# Nanobody mutations against the archaeal protein DsrE

The target is the sulfur reduction protein DsrE from Archaea: MVKEQKALACMLFSGPYGSQDADIMARIAERALDMGYGVKIFLYGDGVHAQMSGQRPKAFFNVGDALERIAKKGGNIKSCVRCSEARGYLDGGYDDDNERYISSKSLDAVRIYSLYGFIDMIKDAHTILTFGST

The starting nanobody, numbered sequentially along its chain: QVQLVESGGGLVQAGGSLRLSCGASGTTSNINFMGWYRQASGKQRELVASIANNKYTTYADSVKGRFTISRDNAKNTVYLQMNSLKPEDTAVYYCKAVDETSDYYDFYWGQGTQVTVSS

Here is the predicted structure of the unmutated complex.
């Protein structure tokens, strides 16, 4: 049995389309997955806006599409529940079967979850990168 | 715990075909991603093909139209059908599986199987 623990952890603090932080994070994360690293992403503060469903930029790198590709490549994407609630993303309720807070306004690629769980996950990460110190 | 066993590698002439298999055993319940990576001598490991949530497939541009990934959920086995093989496909091929819950994110590798494509 071979268990690989080389994972890149990324924290995003700023929203897409107002800075390059979400763009750069998503490109690095997808490249790391293509190379076989694990990827853990946590969206915090204004960074939770990267989870918005229906992103349709004409002139920007589509951050929403990139997060969907990251999840389809085995990346783990979580979003802060308190930050998401404050910004109107929660529909109210918790899906016990899928262990996530319910949101019709966020991408299926993203699980809305507590920061406590992400902190536990990153203690085993090979590298931690932060994007967007607000 | 998940254990991955790969098979099906070997030596083949250019234009030939091989089918790789990777069986996952052990604790089974939350494997939501299985995929194939390859590493040629002196090069970075790269994603070749993957299947997520038993339906979403991804392929590297270099293999599109030649390789097909599939999964047998009853056996927890992923297959890579490799057709029209080229010398550039020569590499060690690795199976990866992701076991994910709300509380943790684990991934596992097979030991690799050599594919050699002669001209």
């Amino acid at each position: 049995m071979v268990k690989e623990q080389k994972a890149l952890a990324c924290m995003l603090f700023s929203g897409p389309y107002g800075s390059q932080d979400a763009d750069i994070m998503a490109r690095i994360a997808e490249r790391a997955l293509d190379m076989g690293y694990g990827v853990k992403i946590f969206l915090y503060g204004d960074g939770v806006h990267a989870q918005m469903s229906g992103q349709r930029p004409k002139a920007f790198f589509n951050v929403g599409d990139a997060l969907e590709r990251i999840a389809k490549k085995g990346g783990n994407i979580k979003s802060c529940v308190r930050c998401s609630e404050a910004r109107g993303y929660l529909d109210g309720g918790y899906d016990d079967d899928n262990e996530r807070y319910i949101s019709s306004k966020s991408l299926d690629a993203v699980r809305i979850y507590s920061l406590y769980g992400f902190i536990d996950m990153i203690k085993d990460a090979h590298t931690i990168l932060t994007f967007g110190s607000t | 715990q998940v254990q991955l066993v790969e098979s099906g590698g070997g030596l083949v002439q250019a234009g030939g075909s091989l089918r790789l298999s990777c069986g996952a055993s052990g604790t089974t319940s939350n494997i939501n991603f299985m995929g194939w990576y390859r590493q040629a001598s002196g090069k970075q490991r790269e994603l070749v093909a993957s299947i997520a949530n038993n339906k979403y497939t991804t392929y590297a541009d270099s293999v599109k139209g030649r390789f097909t990934i599939s999964r047998d959920n009853a056996k927890n086995t992923v297959y890579l059908q490799m057709n029209s093989l080229k010398p550039e496909d020569t590499a060690v091929y690795y199976c990866k599986a992701v076991d994910e819950t709300s509380d943790y994110y684990d991934f596992y590798w097979g030991q690799g199987t050599q594919v050699t494509v002669s001209s």

All structures and binding outcomes here are computed, and none has been tested experimentally.

## Trial 1

Does Y108L sacrifice predicted binding strength? Yes, a great deal, so the starting design remains the baseline. In the binder's CDR3 loop, Y108 rests against target K3. With leucine, no reliable binding pose emerges. An aromatic face may suit the lysine's long side chain, though this contact alone hardly explains so large a loss.

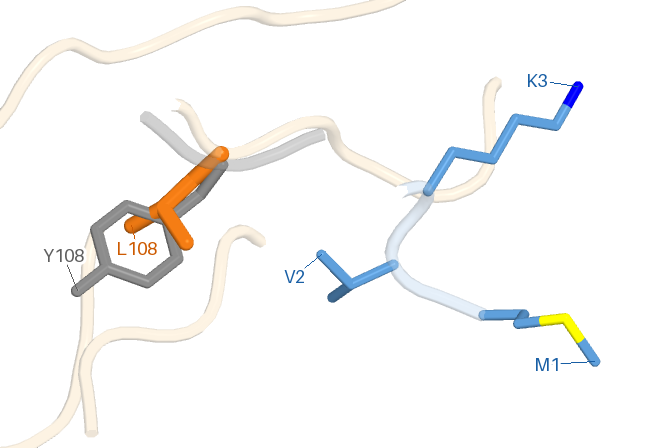
Y108L beside target M1, V2 and K3, with the old side chain gray, the new one orange and target residues blue. Throughout, dashed lines are the polar contacts of just the one model drawn; the description keeps to bonds found in a majority of the models.

## Trial 2

What does A52G+D103S+Y105L do to the modelled interaction? It loosens it severely. Binder A52, in CDR2, touches target K72. In CDR3, D103 hydrogen-bonds to target Y113, while Y105 lies against G38, V39, K40, G74 and N76 and bonds to the V39 and G74 backbone. The variant has no convincing pose. Leucine lacks tyrosine's hydroxyl, but any of the mutations could contribute.

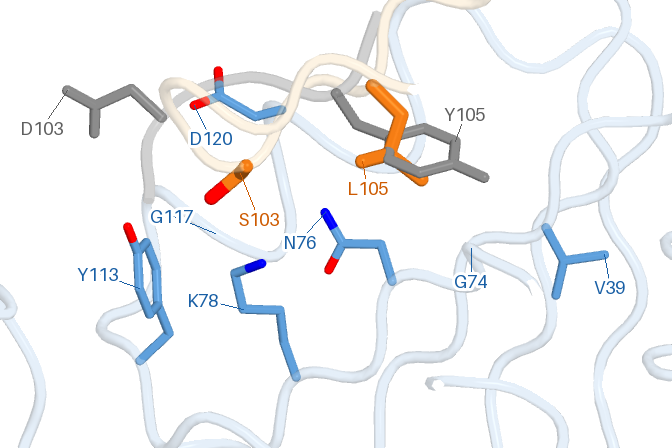
Y105L and D103S near target V39, G74, N76 and Y113.

## Trial 3

Would I regret ordering E100T+S102P+D106N? Probably, as predicted binding gets much worse. In CDR3, E100 hydrogen-bonds to target N76, S102 bonds to target K78 and E99, and D106 forms a salt bridge with target K3. Shortening the first, stiffening the second and neutralizing the third leaves no dependable pose, and their effects cannot be separated.

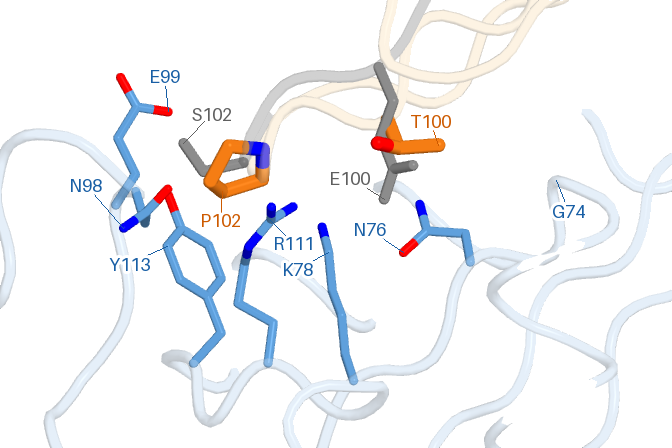
S102P and E100T near target N76, K78 and E99.

## Trial 4

In which direction does T58Y push predicted binding? Upward, and it joins the baseline. T58, in CDR2, only grazes target K72 and K73, whereas tyrosine settles against K73. Its ring probably reaches the hydrocarbon part of this helical lysine better than threonine can. Elsewhere, binder Q111 gains contact with target M1.

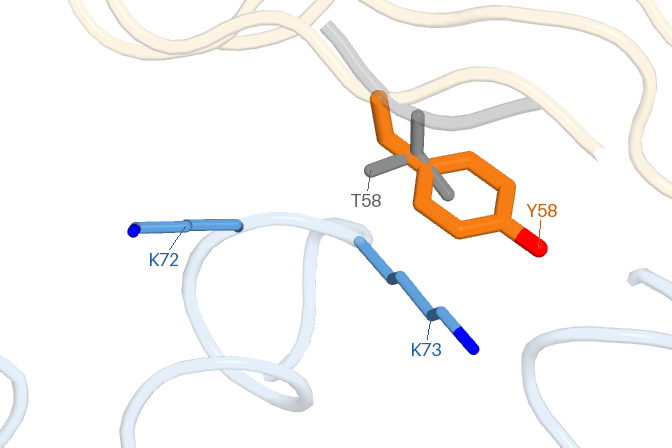
T58Y with target K72 and K73.

## Trial 5

Could you tell me whether F33G+Y105K improves predicted affinity? No, it drops sharply. F33, in CDR1, covers target K72, K73 and G74, and glycine removes that side chain entirely. Lysine at 105 trades a ring for a positive charge near target K40. Either could explain why no credible pose remains.

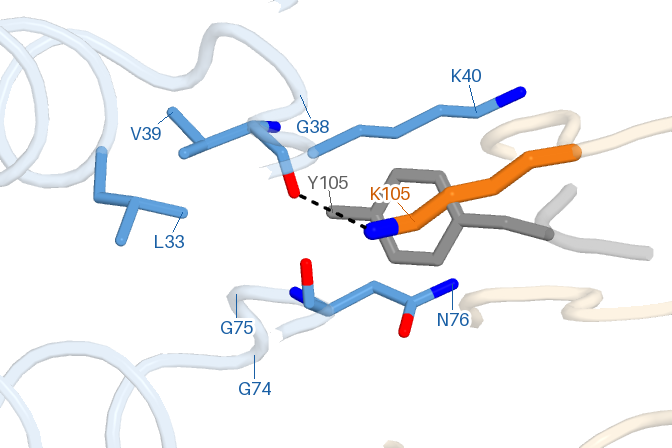
Y105K near target G38, V39, K40 and N76.

## Trial 6

True or false: relative to the baseline, F107L would favor binding. False; predicted binding is about the same, and F107 stays. This CDR3 residue touches target E4, Q5 and G38 and shares a backbone hydrogen bond with E4. Leucine keeps only the G38 contact. Binder S102 gains a bond to target Y113, while binder D103 comes near the like-charged target D120. These shifts may roughly cancel.

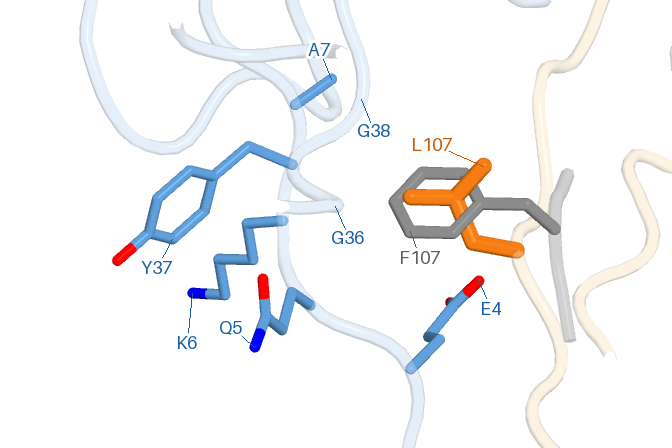
F107L beside target E4, Q5 and G38.

## Trial 7

Does Y105K+F107Y+Y108W cost predicted binding strength? Yes, heavily. The baseline's CDR3 rings meet target G38 to K40 (Y105), E4, Q5 and G38 (F107), and K3 (Y108). The variant finds no reliable pose. Since 107 and 108 stay aromatic, Y105K is the most drastic chemical change, though it is not isolated here.

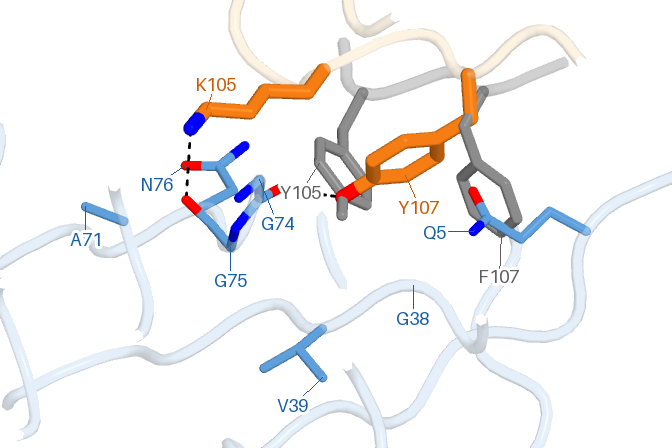
Y105K and F107Y near target Q5, G38, V39 and G74.

## Trial 8

What does Y105R+F107L do to the computed interaction? It loosens it greatly. Arginine loses tyrosine's packing and its bonds to the target V39 and G74 backbone, merely brushing Q5. L107 makes only glancing contacts. Binder E100 also loses its bond to target N76, and binder S102 its contact with Y113. Because F107L alone is tolerated, Y105R is the likely cause.

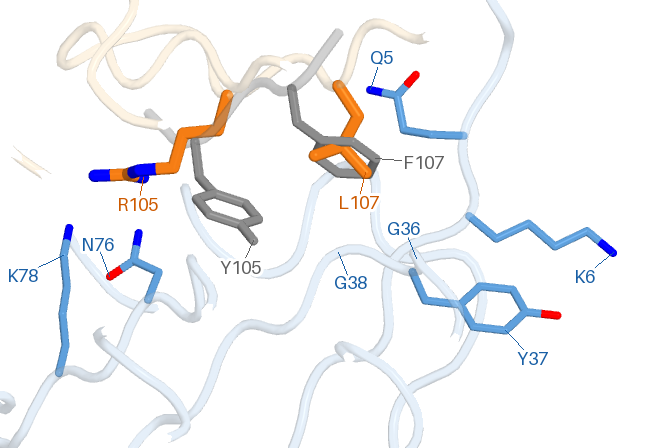
Y105R and F107L near target Q5, G38 and N76.

## Trial 9

Is A52L+D99R+F107W an order I'd regret? No, predicted binding improves, and all three enter the baseline. L52 keeps the contact with target K72 and adds A71. W107 spreads over target Q5, K6, A7 and G38, its backbone bonding to Q5 where F107 bonded to E4. Binder S102 gains a bond to target Y113. Position 99, in CDR3, has no lasting target contact before or after. The larger nonpolar side chains plausibly cover more surface, but no single mutation can be credited.

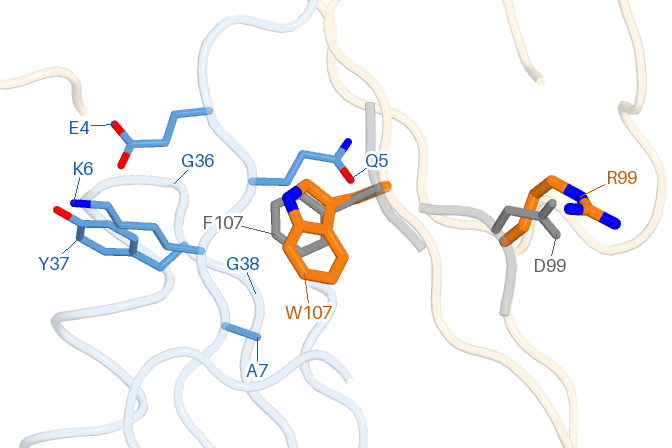
F107W and D99R, with target Q5, K6, A7 and G38.

## Trial 10

Which way does F33Q+Y56S move predicted binding? Upward, and both are carried forward. Q33 still touches target K73 and G74 and now hydrogen-bonds to the K72 and K73 backbone. An amide may suit the exposed carbonyls at this helix end. In CDR2, S56 largely gives up tyrosine's contact with K72. Binder L47 gains packing against target D34, while binder L52 loses A71 and binder K96 loses a bond to G36. The improvement belongs to the pair.

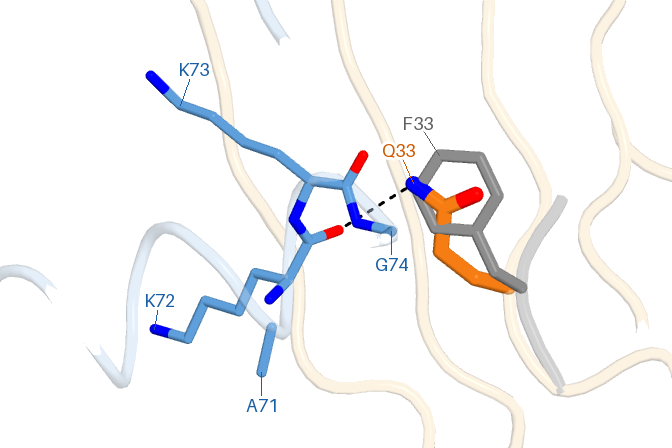
F33Q beside target K72, K73 and G74.

## Trial 11

Does S56P+S102T+W107S improve modelled affinity? No, it falls steeply, with no trustworthy pose. S56 has little target contact to lose, although proline could distort CDR2. Threonine adds a branch where S102 bonds to target K78 and E99, and serine removes the broad ring covering target Q5 to A7. Any of these might be responsible.

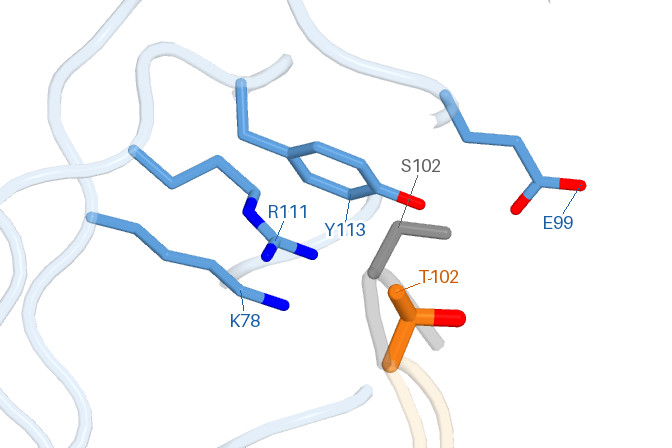
S102T near target K78, E99 and Y113.

## Trial 12

True or false: T57P+Y105R would favor binding over the baseline. False; it is predicted to disfavor binding strongly, and no clear pose forms. T57, in CDR2, only skims target K72, but proline constrains the backbone. Arginine again displaces the tyrosine bonded to target V39 and G74, echoing trial 8.

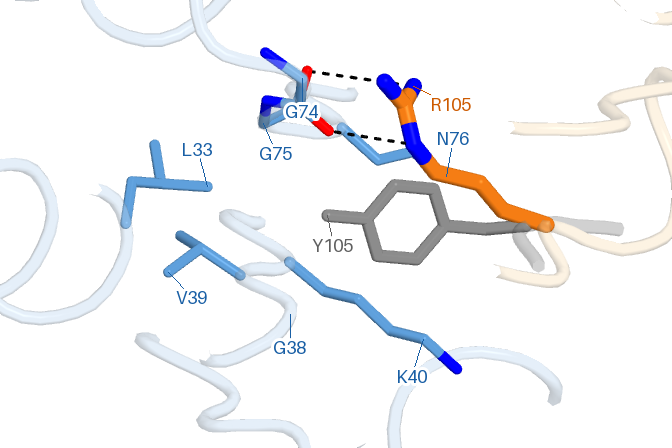
Y105R near target V39, K40, G74 and N76.

## Trial 13

Does E100R+Y105K give up predicted binding strength? Yes, by a wide margin. Binder E100 and Y105 both touch target N76, and E100 hydrogen-bonds to it. The variant has no convincing pose. Both replacements bring positive charge toward a region bearing target K40, K78 and R111, so repulsion may compound the lost contacts.

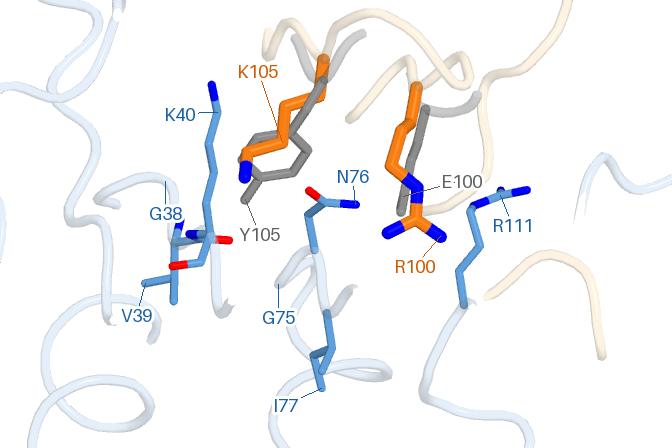
Y105K and E100R laid onto the baseline's pose, near target K40, N76 and R111.

## Trial 14

What happens to the modelled interaction with N30V+Q33E+S102P? It loosens a lot, although a pose survives. Position 30, in CDR1, makes no consistent target contact either way. E33 still touches target K73 and G74 but loses glutamine's backbone bonds, as expected of a carboxylate that cannot donate them. P102 keeps the bond to target K78 and contact with E99 and Y113, but no longer bonds to E99. Both losses probably matter.

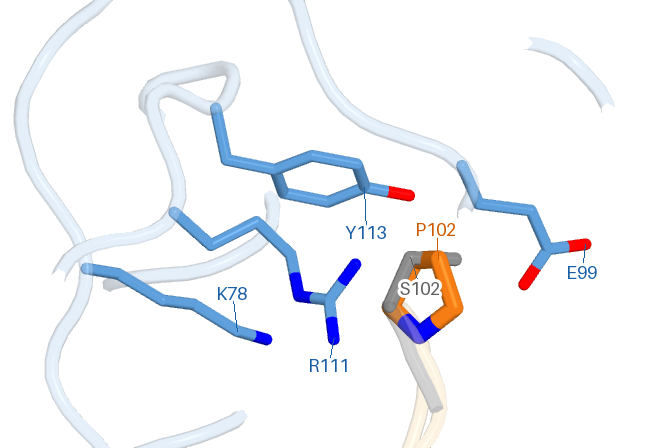
S102P with target K78, E99 and Y113.

## Trial 15

Would I be sorry to order L52V+S56N+Y105R? Probably, since predicted binding is far weaker and no reliable pose appears. Valine shortens the side chain resting on target K72, and asparagine replaces a serine that scarcely reaches it. The stronger suspect is again the loss of Y105 and its bonds to target V39 and G74.

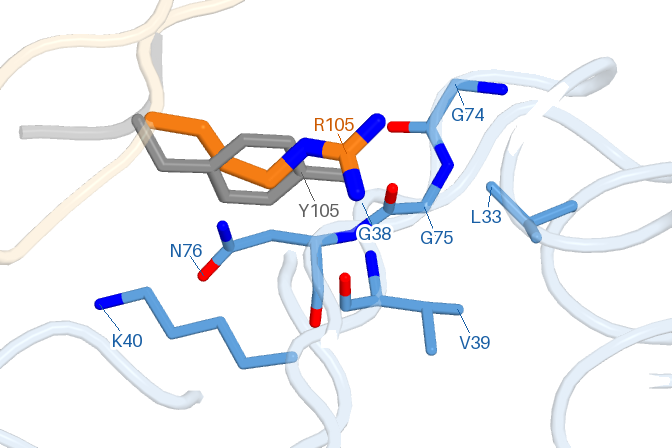
Y105R laid onto the baseline's pose, near target V39, K40 and G74.

## Trial 16

Where does S102N push predicted binding? Nowhere much, so S102 stays. Asparagine keeps the backbone bond to target K78 and the contact with Y113, and it bonds to the E99 backbone, though it packs less against that residue. Another small, polar side chain apparently does much the same job.

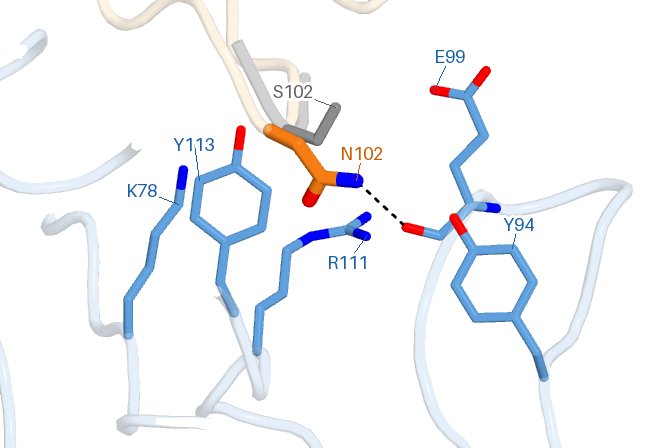
S102N with target K78, E99 and Y113.

## What the predictions favor

The best design is the baseline from trial 10, carrying F33Q+A52L+Y56S+T58Y+D99R+F107W. It is predicted to bind far better than the start: QVQLVESGGGLVQAGGSLRLSCGASGTTSNINQMGWYRQASGKQRELVASILNNKSTYYADSVKGRFTISRDNAKNTVYLQMNSLKPEDTAVYYCKAVRETSDYYDWYWGQGTQVTVSS

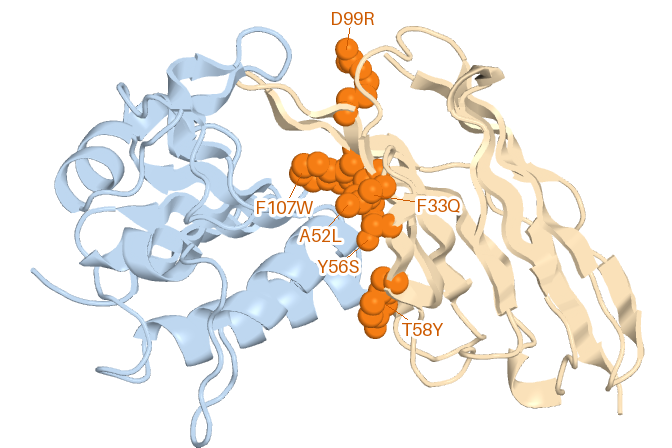
The final complex, with the target pale blue, the binder pale orange and the side chains that differ from the start as orange spheres.

In CDR3, the predictions favor tyrosine at 105, packed on target G38 to K40 and bonded to the V39 and G74 backbone. Every variant replacing it fares far worse, though each carries other mutations. They also favor E100 against target N76, serine or asparagine at 102 beside K78 and E99, and a large nonpolar side chain at 107, with tryptophan in the best design.

Around target K72 and K73, the favored combination is a hydrogen-bond donor, Q33, with L52 and Y58 for packing. Binder framework residues Y37, R45, L47 and W109, never varied, hold target L33 to G36.

The predictions argue against leucine at 108 and, less directly, against positive charge at 100 or 105, proline at 102, and glycine or glutamate at 33.